The starting design is a 75-residue minibinder with three helices, set against the PTS transporter subunit EIIB from Cellulomonas. All the structures and effects described here are computed rather than measured, so real binding may differ.

The target sequence is: MTDDRQLAETVLALVGGPENVSDVTACWSRLRLVLRDDTLHDDPALTALDEVAMVLTQGGQFQVVLGARAIPVSKQVRALLT

The starting design is: SMSLAEQAIRVLREMLQFPIPQDNRELLQSSIRYVRSLARKVGRDPNWETANRNIRKAYDMAKAAKVETEAAAAQ

Modelled complex:
Amino acid sequence: MTDDRQLAETVLALVGGPENVSDVTACWSRLRLVLRDDTLHDDPALTALDEVAMVLTQGGQFQVVLGARAIPVSKQVRALLT
Amino acid sequence: SMSLAEQAIRVLREMLQFPIPQDNRELLQSSIRYVRSLARKVGRDPNWETANRNIRKAYDMAKAAKVETEAAAAQ
Repeated sequence: MTDDRQLAETVLALVGGPENVSDVTACWSRLRLVLRDDTLHDDPALTALDEVAMVLTQGGQFQVVLGARAIPVSKQVRALLT
Repeated sequence: SMSLAEQAIRVLREMLQFPIPQDNRELLQSSIRYVRSLARKVGRDPNWETANRNIRKAYDMAKAAKVETEAAAAQ
């Protein structure tokens, strides 16, 4: 199991689980999640992760800034959603 | 000398000088606001060390993103 899969699992747990995520994309240093219930993301826990620089909600998406790991982590998130 | 927060904001502002997609511009602007909010907690908040650590993370990612942005602009 790669570090990217483990990080994807951790992020999913902190945004309300895979069932709370209706879509995932990545663009330029950030993982972008469409959440069904946008009250379930645990921002303090997410920003405590060494890999996460910040989180924000923008354009109807919850976004997790991961830097260079955003794209490979998004692929693991997508795999976990299916 | 410049604080870590000021250094991070400077790097983020430098990236705004490049022709970048609007979504990326909005992320940079949000990042600047975030770093400022963390900087206000340093020395005031019981958890100021956590705020300073998060400023360090934002600074390191800003520097990495700047290198990537400059490389893309050169193509």

Helix 2 supplies much of the interface. Its D23 forms a salt bridge with target R32 and a backbone hydrogen bond to target R30, which also bonds to binder N24. Further along, binder L27 lies against target R30 and L56, binder E26 and S30 hydrogen-bond to target Q58, and binder Y34 rests on target M54. The binder's M15, N24 and L28 gather around the target's loop residue W28. From helix 3, M61 meets target A53 and L66, while K57 lies along target D50 and hydrogen-bonds to the target backbone at T47, L49 and V52.

## Mutant 1: S31->R

S31->R, in helix 2, is predicted to destabilize the complex severely. The serine only grazes target M54, and with arginine the binder can no longer be placed reliably. A long, charged side chain probably has too little room beside this hydrophobic part of the target's strand.

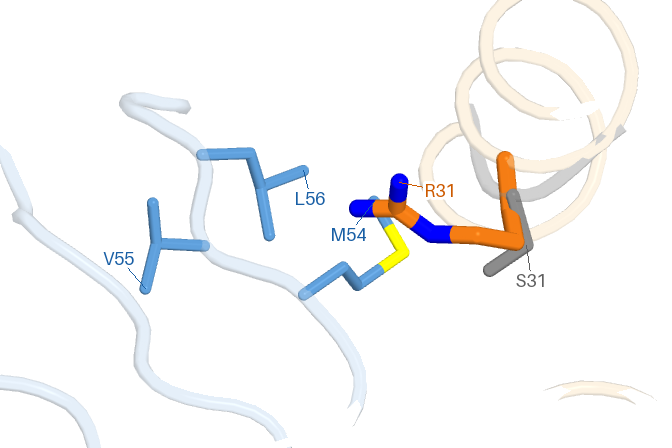
S31->R laid onto the earlier design's pose, with the old side chain in gray, the new one in orange and target M54, V55 and L56 in blue. Only one of the repeated predictions is pictured each time, with dashes for its possible hydrogen bonds; the discussion ignores those that don't recur across predictions.

## Mutant 2: L27->N and E68->Y

Together, L27->N in helix 2 and E68->Y in helix 3 are expected to hurt badly. The leucine sits against target R30 and L56, whereas the glutamate hardly reaches target W28. The mutant has no dependable binding geometry. Losing the leucine's nonpolar surface is a plausible cause, but the two substitutions cannot be separated.

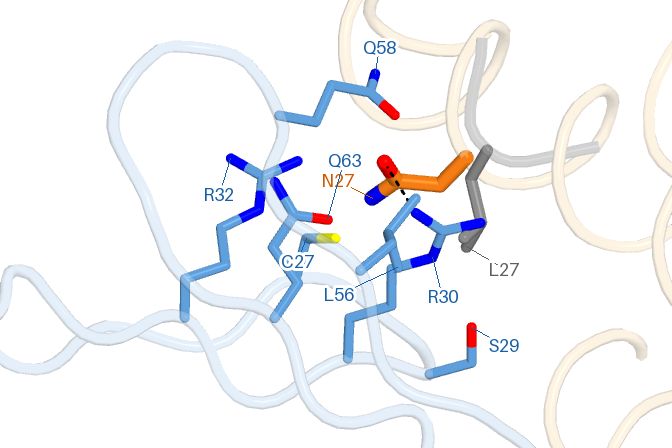
L27->N among target C27, S29, R30, R32, L56, Q58 and Q63.

## Mutant 3: M61->W

In helix 3, M61->W is predicted to stabilize the complex greatly. Where methionine touches target A53 and L66, tryptophan covers target S29, A53, M54 and V65 and hydrogen-bonds to S29. The indole seems well suited here, offering a broad face to a mostly nonpolar patch and an NH to its polar edge. Elsewhere, binder S30 and S31 settle against target L56 and M54, respectively, and binder R53 gains a hydrogen bond to the backbone of target T47. This mutant becomes the current lead.

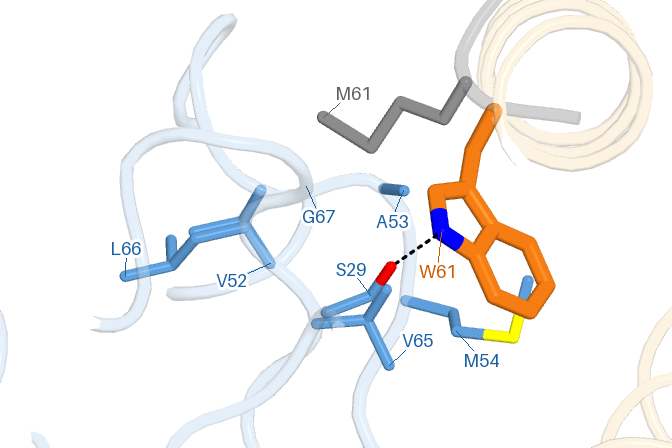
M61->W with target S29, V52, A53, M54, V65, L66 and G67.

## Mutant 4: R53->Y and W61->H

Combining R53->Y with W61->H, both in helix 3, is expected to hurt a great deal. The arginine bonds to the backbone of target T47 and A48 and forms a salt bridge with target D50, while tyrosine offers only a hydrogen bond to D50. Histidine keeps the tryptophan's contact with target A53 and V65 but loses S29 and M54, and binder S30 comes away from target L56. The smaller ring, the lost charge or both could be responsible.

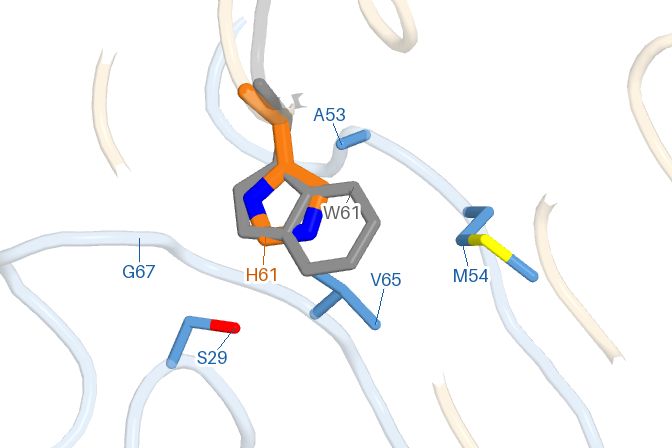
W61->H beside target S29, A53, M54, V65 and G67.

## Mutant 5: A58->E

A58->E is predicted to destabilize the complex sharply. This helix 3 alanine sits just within reach of target A53 and M54, and glutamate leaves the binder's position uncertain. The likely difficulty is a carboxylate pushed against nonpolar side chains, where it would shed water without gaining a partner.

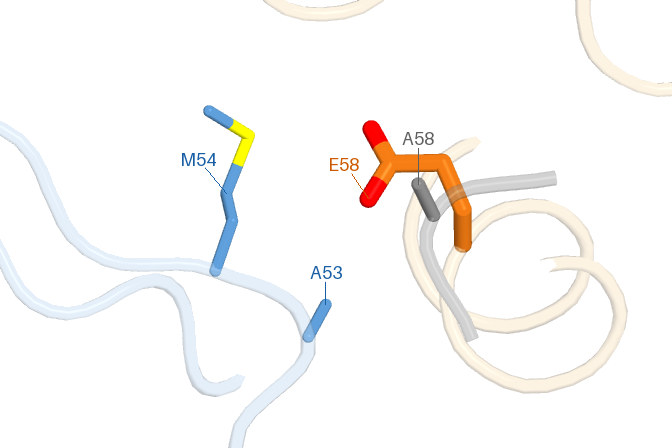
A58->E facing target A53 and M54.

## Mutant 6: T69->V

Toward the end of helix 3, T69->V is expected to help. Threonine only brushes target W28, but valine makes proper contact. The two are similar in shape, so exchanging a hydroxyl for a methyl probably gives the indole a better nonpolar neighbour. Binder E68 also gains a hydrogen bond to target W28, and binder E26 bonds to target Q58, although binder M15 loses touch with W28. The current lead now carries W61 and V69.

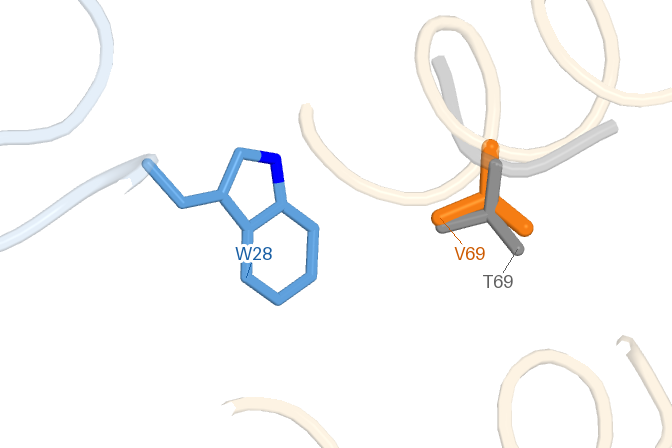
T69->V next to target W28.

## Mutant 7: S31->A

With S31->A, predicted stability is essentially unchanged, and the current lead stands. Both serine and alanine lie against target M54, so the hydroxyl appears dispensable. Taken with the arginine mutant, this suggests that small size is what matters at this point on helix 2.

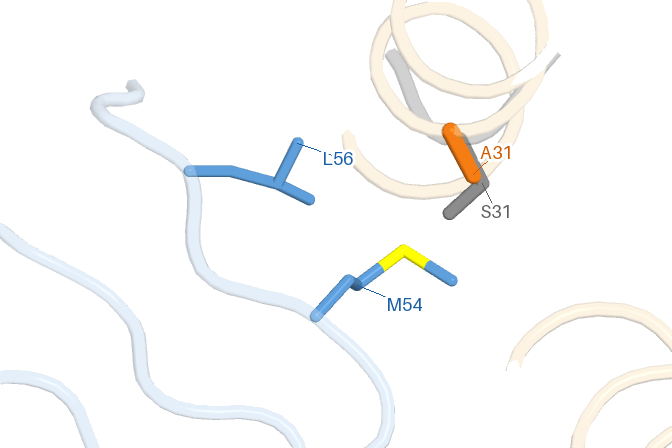
S31->A with target M54 and L56.

## Mutant 8: S30->A

The neighbouring substitution, S30->A, is expected to make little difference and is not kept. The serine's hydrogen bond to target Q58 gives way to alanine contact with target L56, and binder E26 also loses its bond to Q58. The new nonpolar contact may offset these losses, or the bonds may contribute little to begin with.

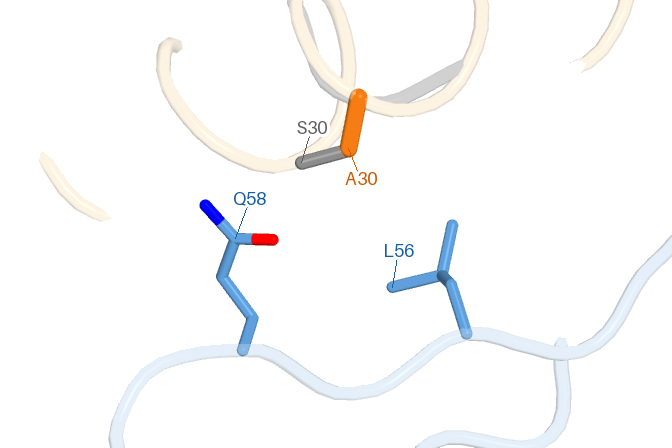
S30->A near target L56 and Q58.

## Mutant 9: W48->D and A58->V

W48->D in a binder loop, paired with A58->V in helix 3, is predicted to stabilize the complex. Neither loop residue has lasting contact with the target, and valine merely skims target A53, where alanine skims A53 and M54. Binder M15 returns to target W28, but binder W61 leaves target M54, and the hydrogen bonds from binder E26 to target Q58 and from binder R53 to the target's T47 backbone disappear. These contacts do not readily explain the gain, and neither substitution can claim it alone. Both pass into the current lead.

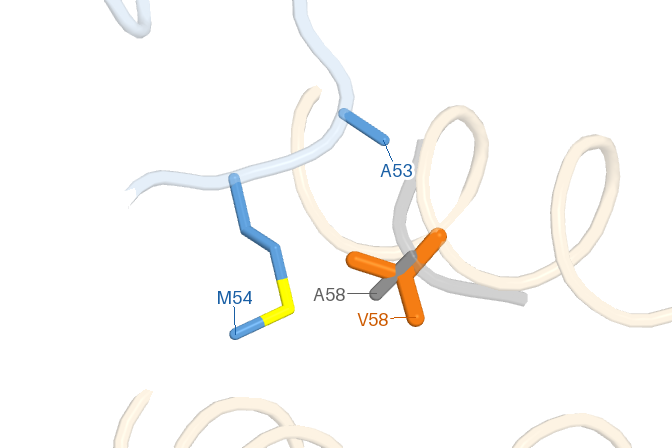
A58->V opposite target A53 and M54.

## Mutant 10: A65->G

A65->G, in helix 3, comes out about neutral in the prediction, so alanine stays. Its methyl group rests on target W28, which glycine scarcely reaches. Binder D23 meanwhile gains a salt bridge with target R30, which may make up for the lost contact and for glycine's poor helix propensity.

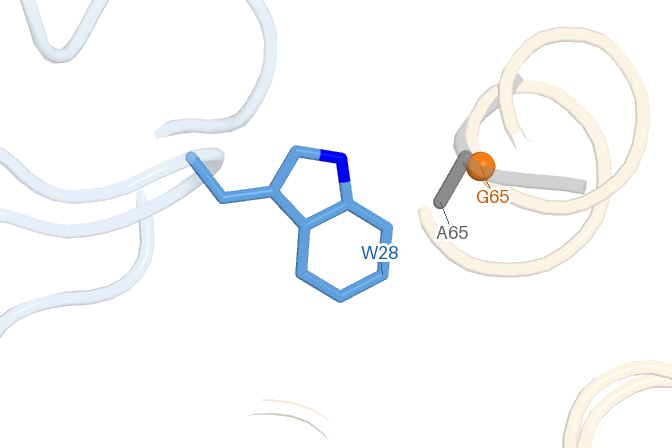
A65->G alongside target W28.

## Mutant 11: L27->K

Back in helix 2, L27->K is expected to hurt severely. In the current lead the leucine nestles among target W28, R30 and L56, and with lysine no convincing bound arrangement emerges. Lysine would bring a positive charge close to the target arginine, in a spot that seems to need a nonpolar side chain.

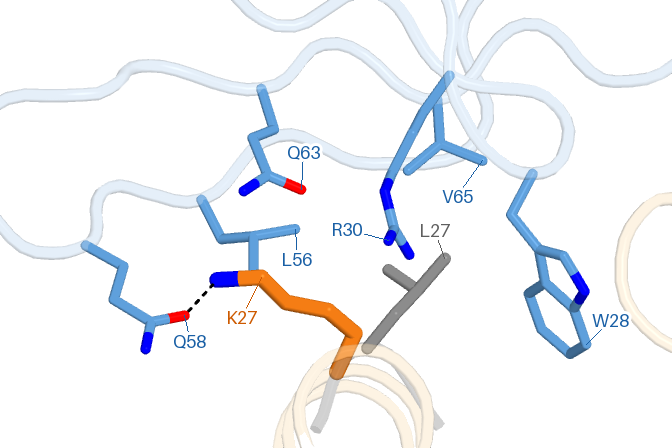
L27->K among target W28, R30, L56, Q58, Q63 and V65.

## Mutant 12: D23->S and N54->F

The pair D23->S and N54->F is predicted to leave stability much as it is, and neither is carried forward. In helix 2, serine gives up the salt bridge to target R32, keeps the backbone hydrogen bond to target R30, and adds a side-chain bond to R30 and a backbone bond to target Q58. In helix 3, phenylalanine leans on target T47 and A48, where asparagine has only glancing contact with T47 and A53. Gains and losses may cancel, or both substitutions may be neutral.

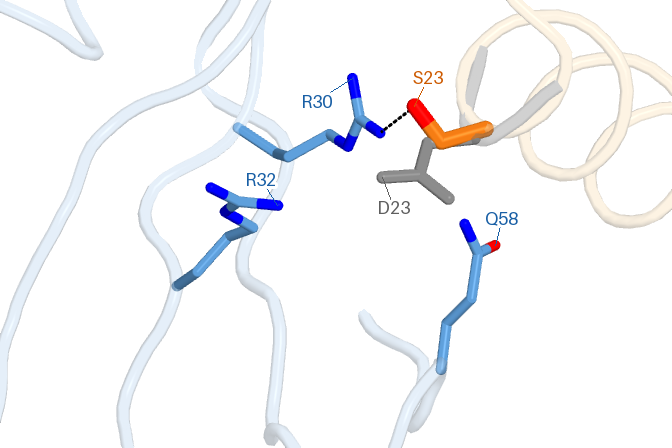
D23->S with target R30, R32 and Q58.

## Mutant 13: K57->Y

K57->Y is predicted to destabilize the complex drastically. This helix 3 lysine runs along target D50 and V52 and bonds to the target backbone at T47, L49 and V52. With tyrosine, the binder finds no well-defined position. A lysine ammonium group can donate to several carbonyls at once, an arrangement that a rigid phenol probably cannot reproduce.

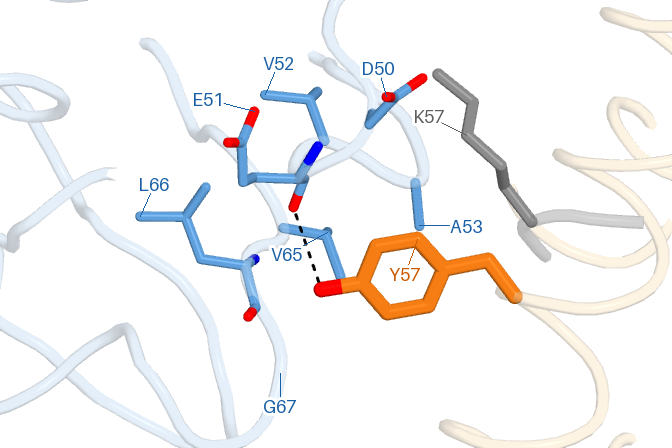
K57->Y with target D50, E51, V52, A53, V65, L66 and G67.

## Mutant 14: D23->S

On its own, D23->S is expected neither to help nor to hurt, and the current lead keeps its aspartate. The salt bridge to target R32 is again lost, while backbone hydrogen bonding extends from target R30 to include Q58. The salt bridge therefore looks replaceable, and the similar result with N54->F present suggests that the phenylalanine adds little.

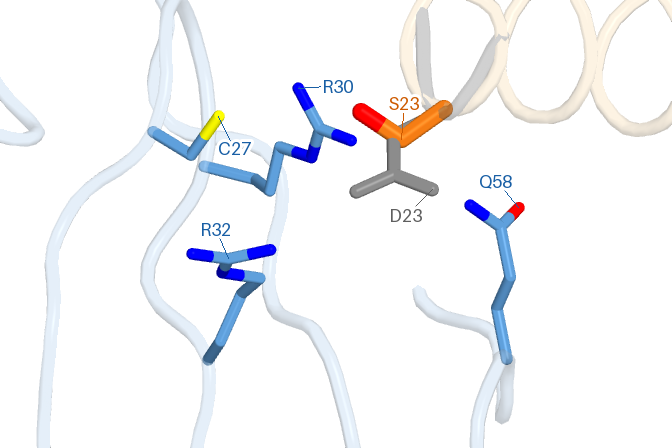
D23->S near target C27, R30, R32 and Q58.

## Mutant 15: M15->W

In helix 1, M15->W is expected to hurt. Tryptophan contacts target W28 as methionine does, but binder A65 loses its contact with that ring and binder E68 loses its hydrogen bond to it. The bulkier side chain may disturb the way helix 3 closes around the target tryptophan.

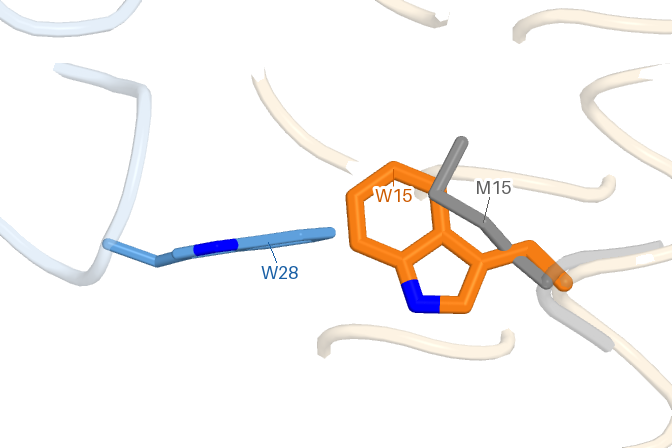
M15->W beside target W28.

## Mutant 16: L27->W and K57->Y

Introducing L27->W along with K57->Y is predicted to destabilize the complex heavily. The leucine's fit against target W28, R30 and L56 and the lysine's hold on the target backbone are both at stake, and the mutant's placement is too uncertain to read new contacts from. Since K57->Y alone is already very damaging in the prediction, this says little about tryptophan at binder position 27.

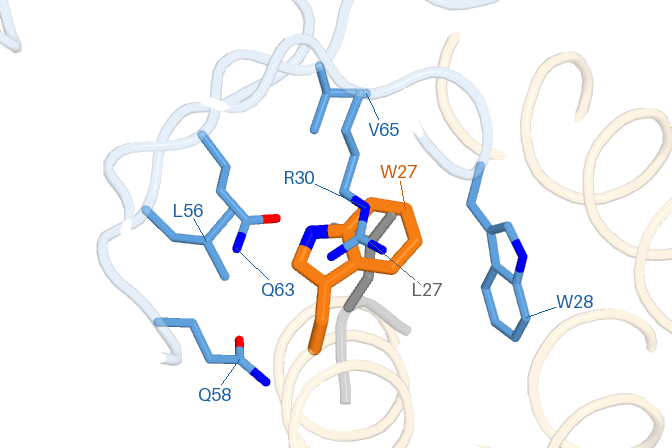
L27->W among target W28, R30, L56, Q58, Q63 and V65.

## Mutant 17: M15->Y and E68->Q

M15->Y in helix 1 and E68->Q in helix 3 are together expected to hurt. Tyrosine keeps the methionine's contact with target W28 and adds a hydrogen bond to it, but glutamine loses the glutamate's bond to that ring and has no persistent target partner. Binder V69 also leaves target W28, while binder W61 reaches it and binder L27 reaches target V65. As with M15->W, an aromatic residue may be displacing the end of helix 3, though the glutamine could equally be responsible.

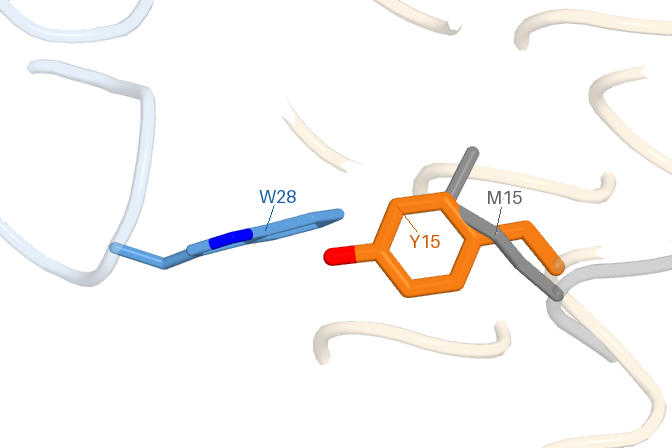
M15->Y next to target W28.

## The resulting design

The best design overall is mutant 9, which carries W48->D, A58->V, M61->W and T69->V. It is predicted to form a far more stable complex than the starting design, and its interface is modelled with confidence.

Its sequence is: SMSLAEQAIRVLREMLQFPIPQDNRELLQSSIRYVRSLARKVGRDPNDETANRNIRKVYDWAKAAKVEVEAAAAQ

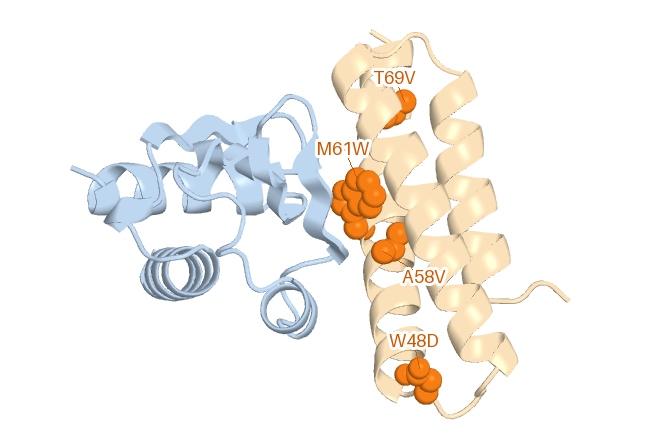
The whole final complex, with the target in pale blue, the binder in pale orange and the side chains that differ from the start as orange spheres.

## What this target wants from a binder

The predictions favor an interface built on binder positions 27, 57 and 61. Leucine at 27 fits among target W28, R30 and L56, and lysine at 57 engages the target backbone at T47, L49 and V52. Tryptophan at 61, the substitution with the largest predicted gain, covers target A53 and V65 while bonding to target S29. Binder N24 and Y34 add contacts with target R30 and M54, though neither is varied here.

Around target W28, the predictions favor moderately sized nonpolar side chains, namely binder M15, L28, A65 and V69, with binder E68 supplying a hydrogen bond. Valine is preferred to threonine at 69. Near target A53 and M54, compact, uncharged binder residues fare best: serine or alanine at 31, and alanine or valine at 58. Binder positions 23, 30, 54 and 65 appear to tolerate the substitutions tried.

The predictions disfavor arginine at binder position 31, glutamate at 58 and lysine at 27, each of which brings charge toward a largely nonpolar surface. They also argue against tyrosine in place of binder K57, against tryptophan at 15 and, less certainly, against tyrosine at 15 or a smaller ring at 61.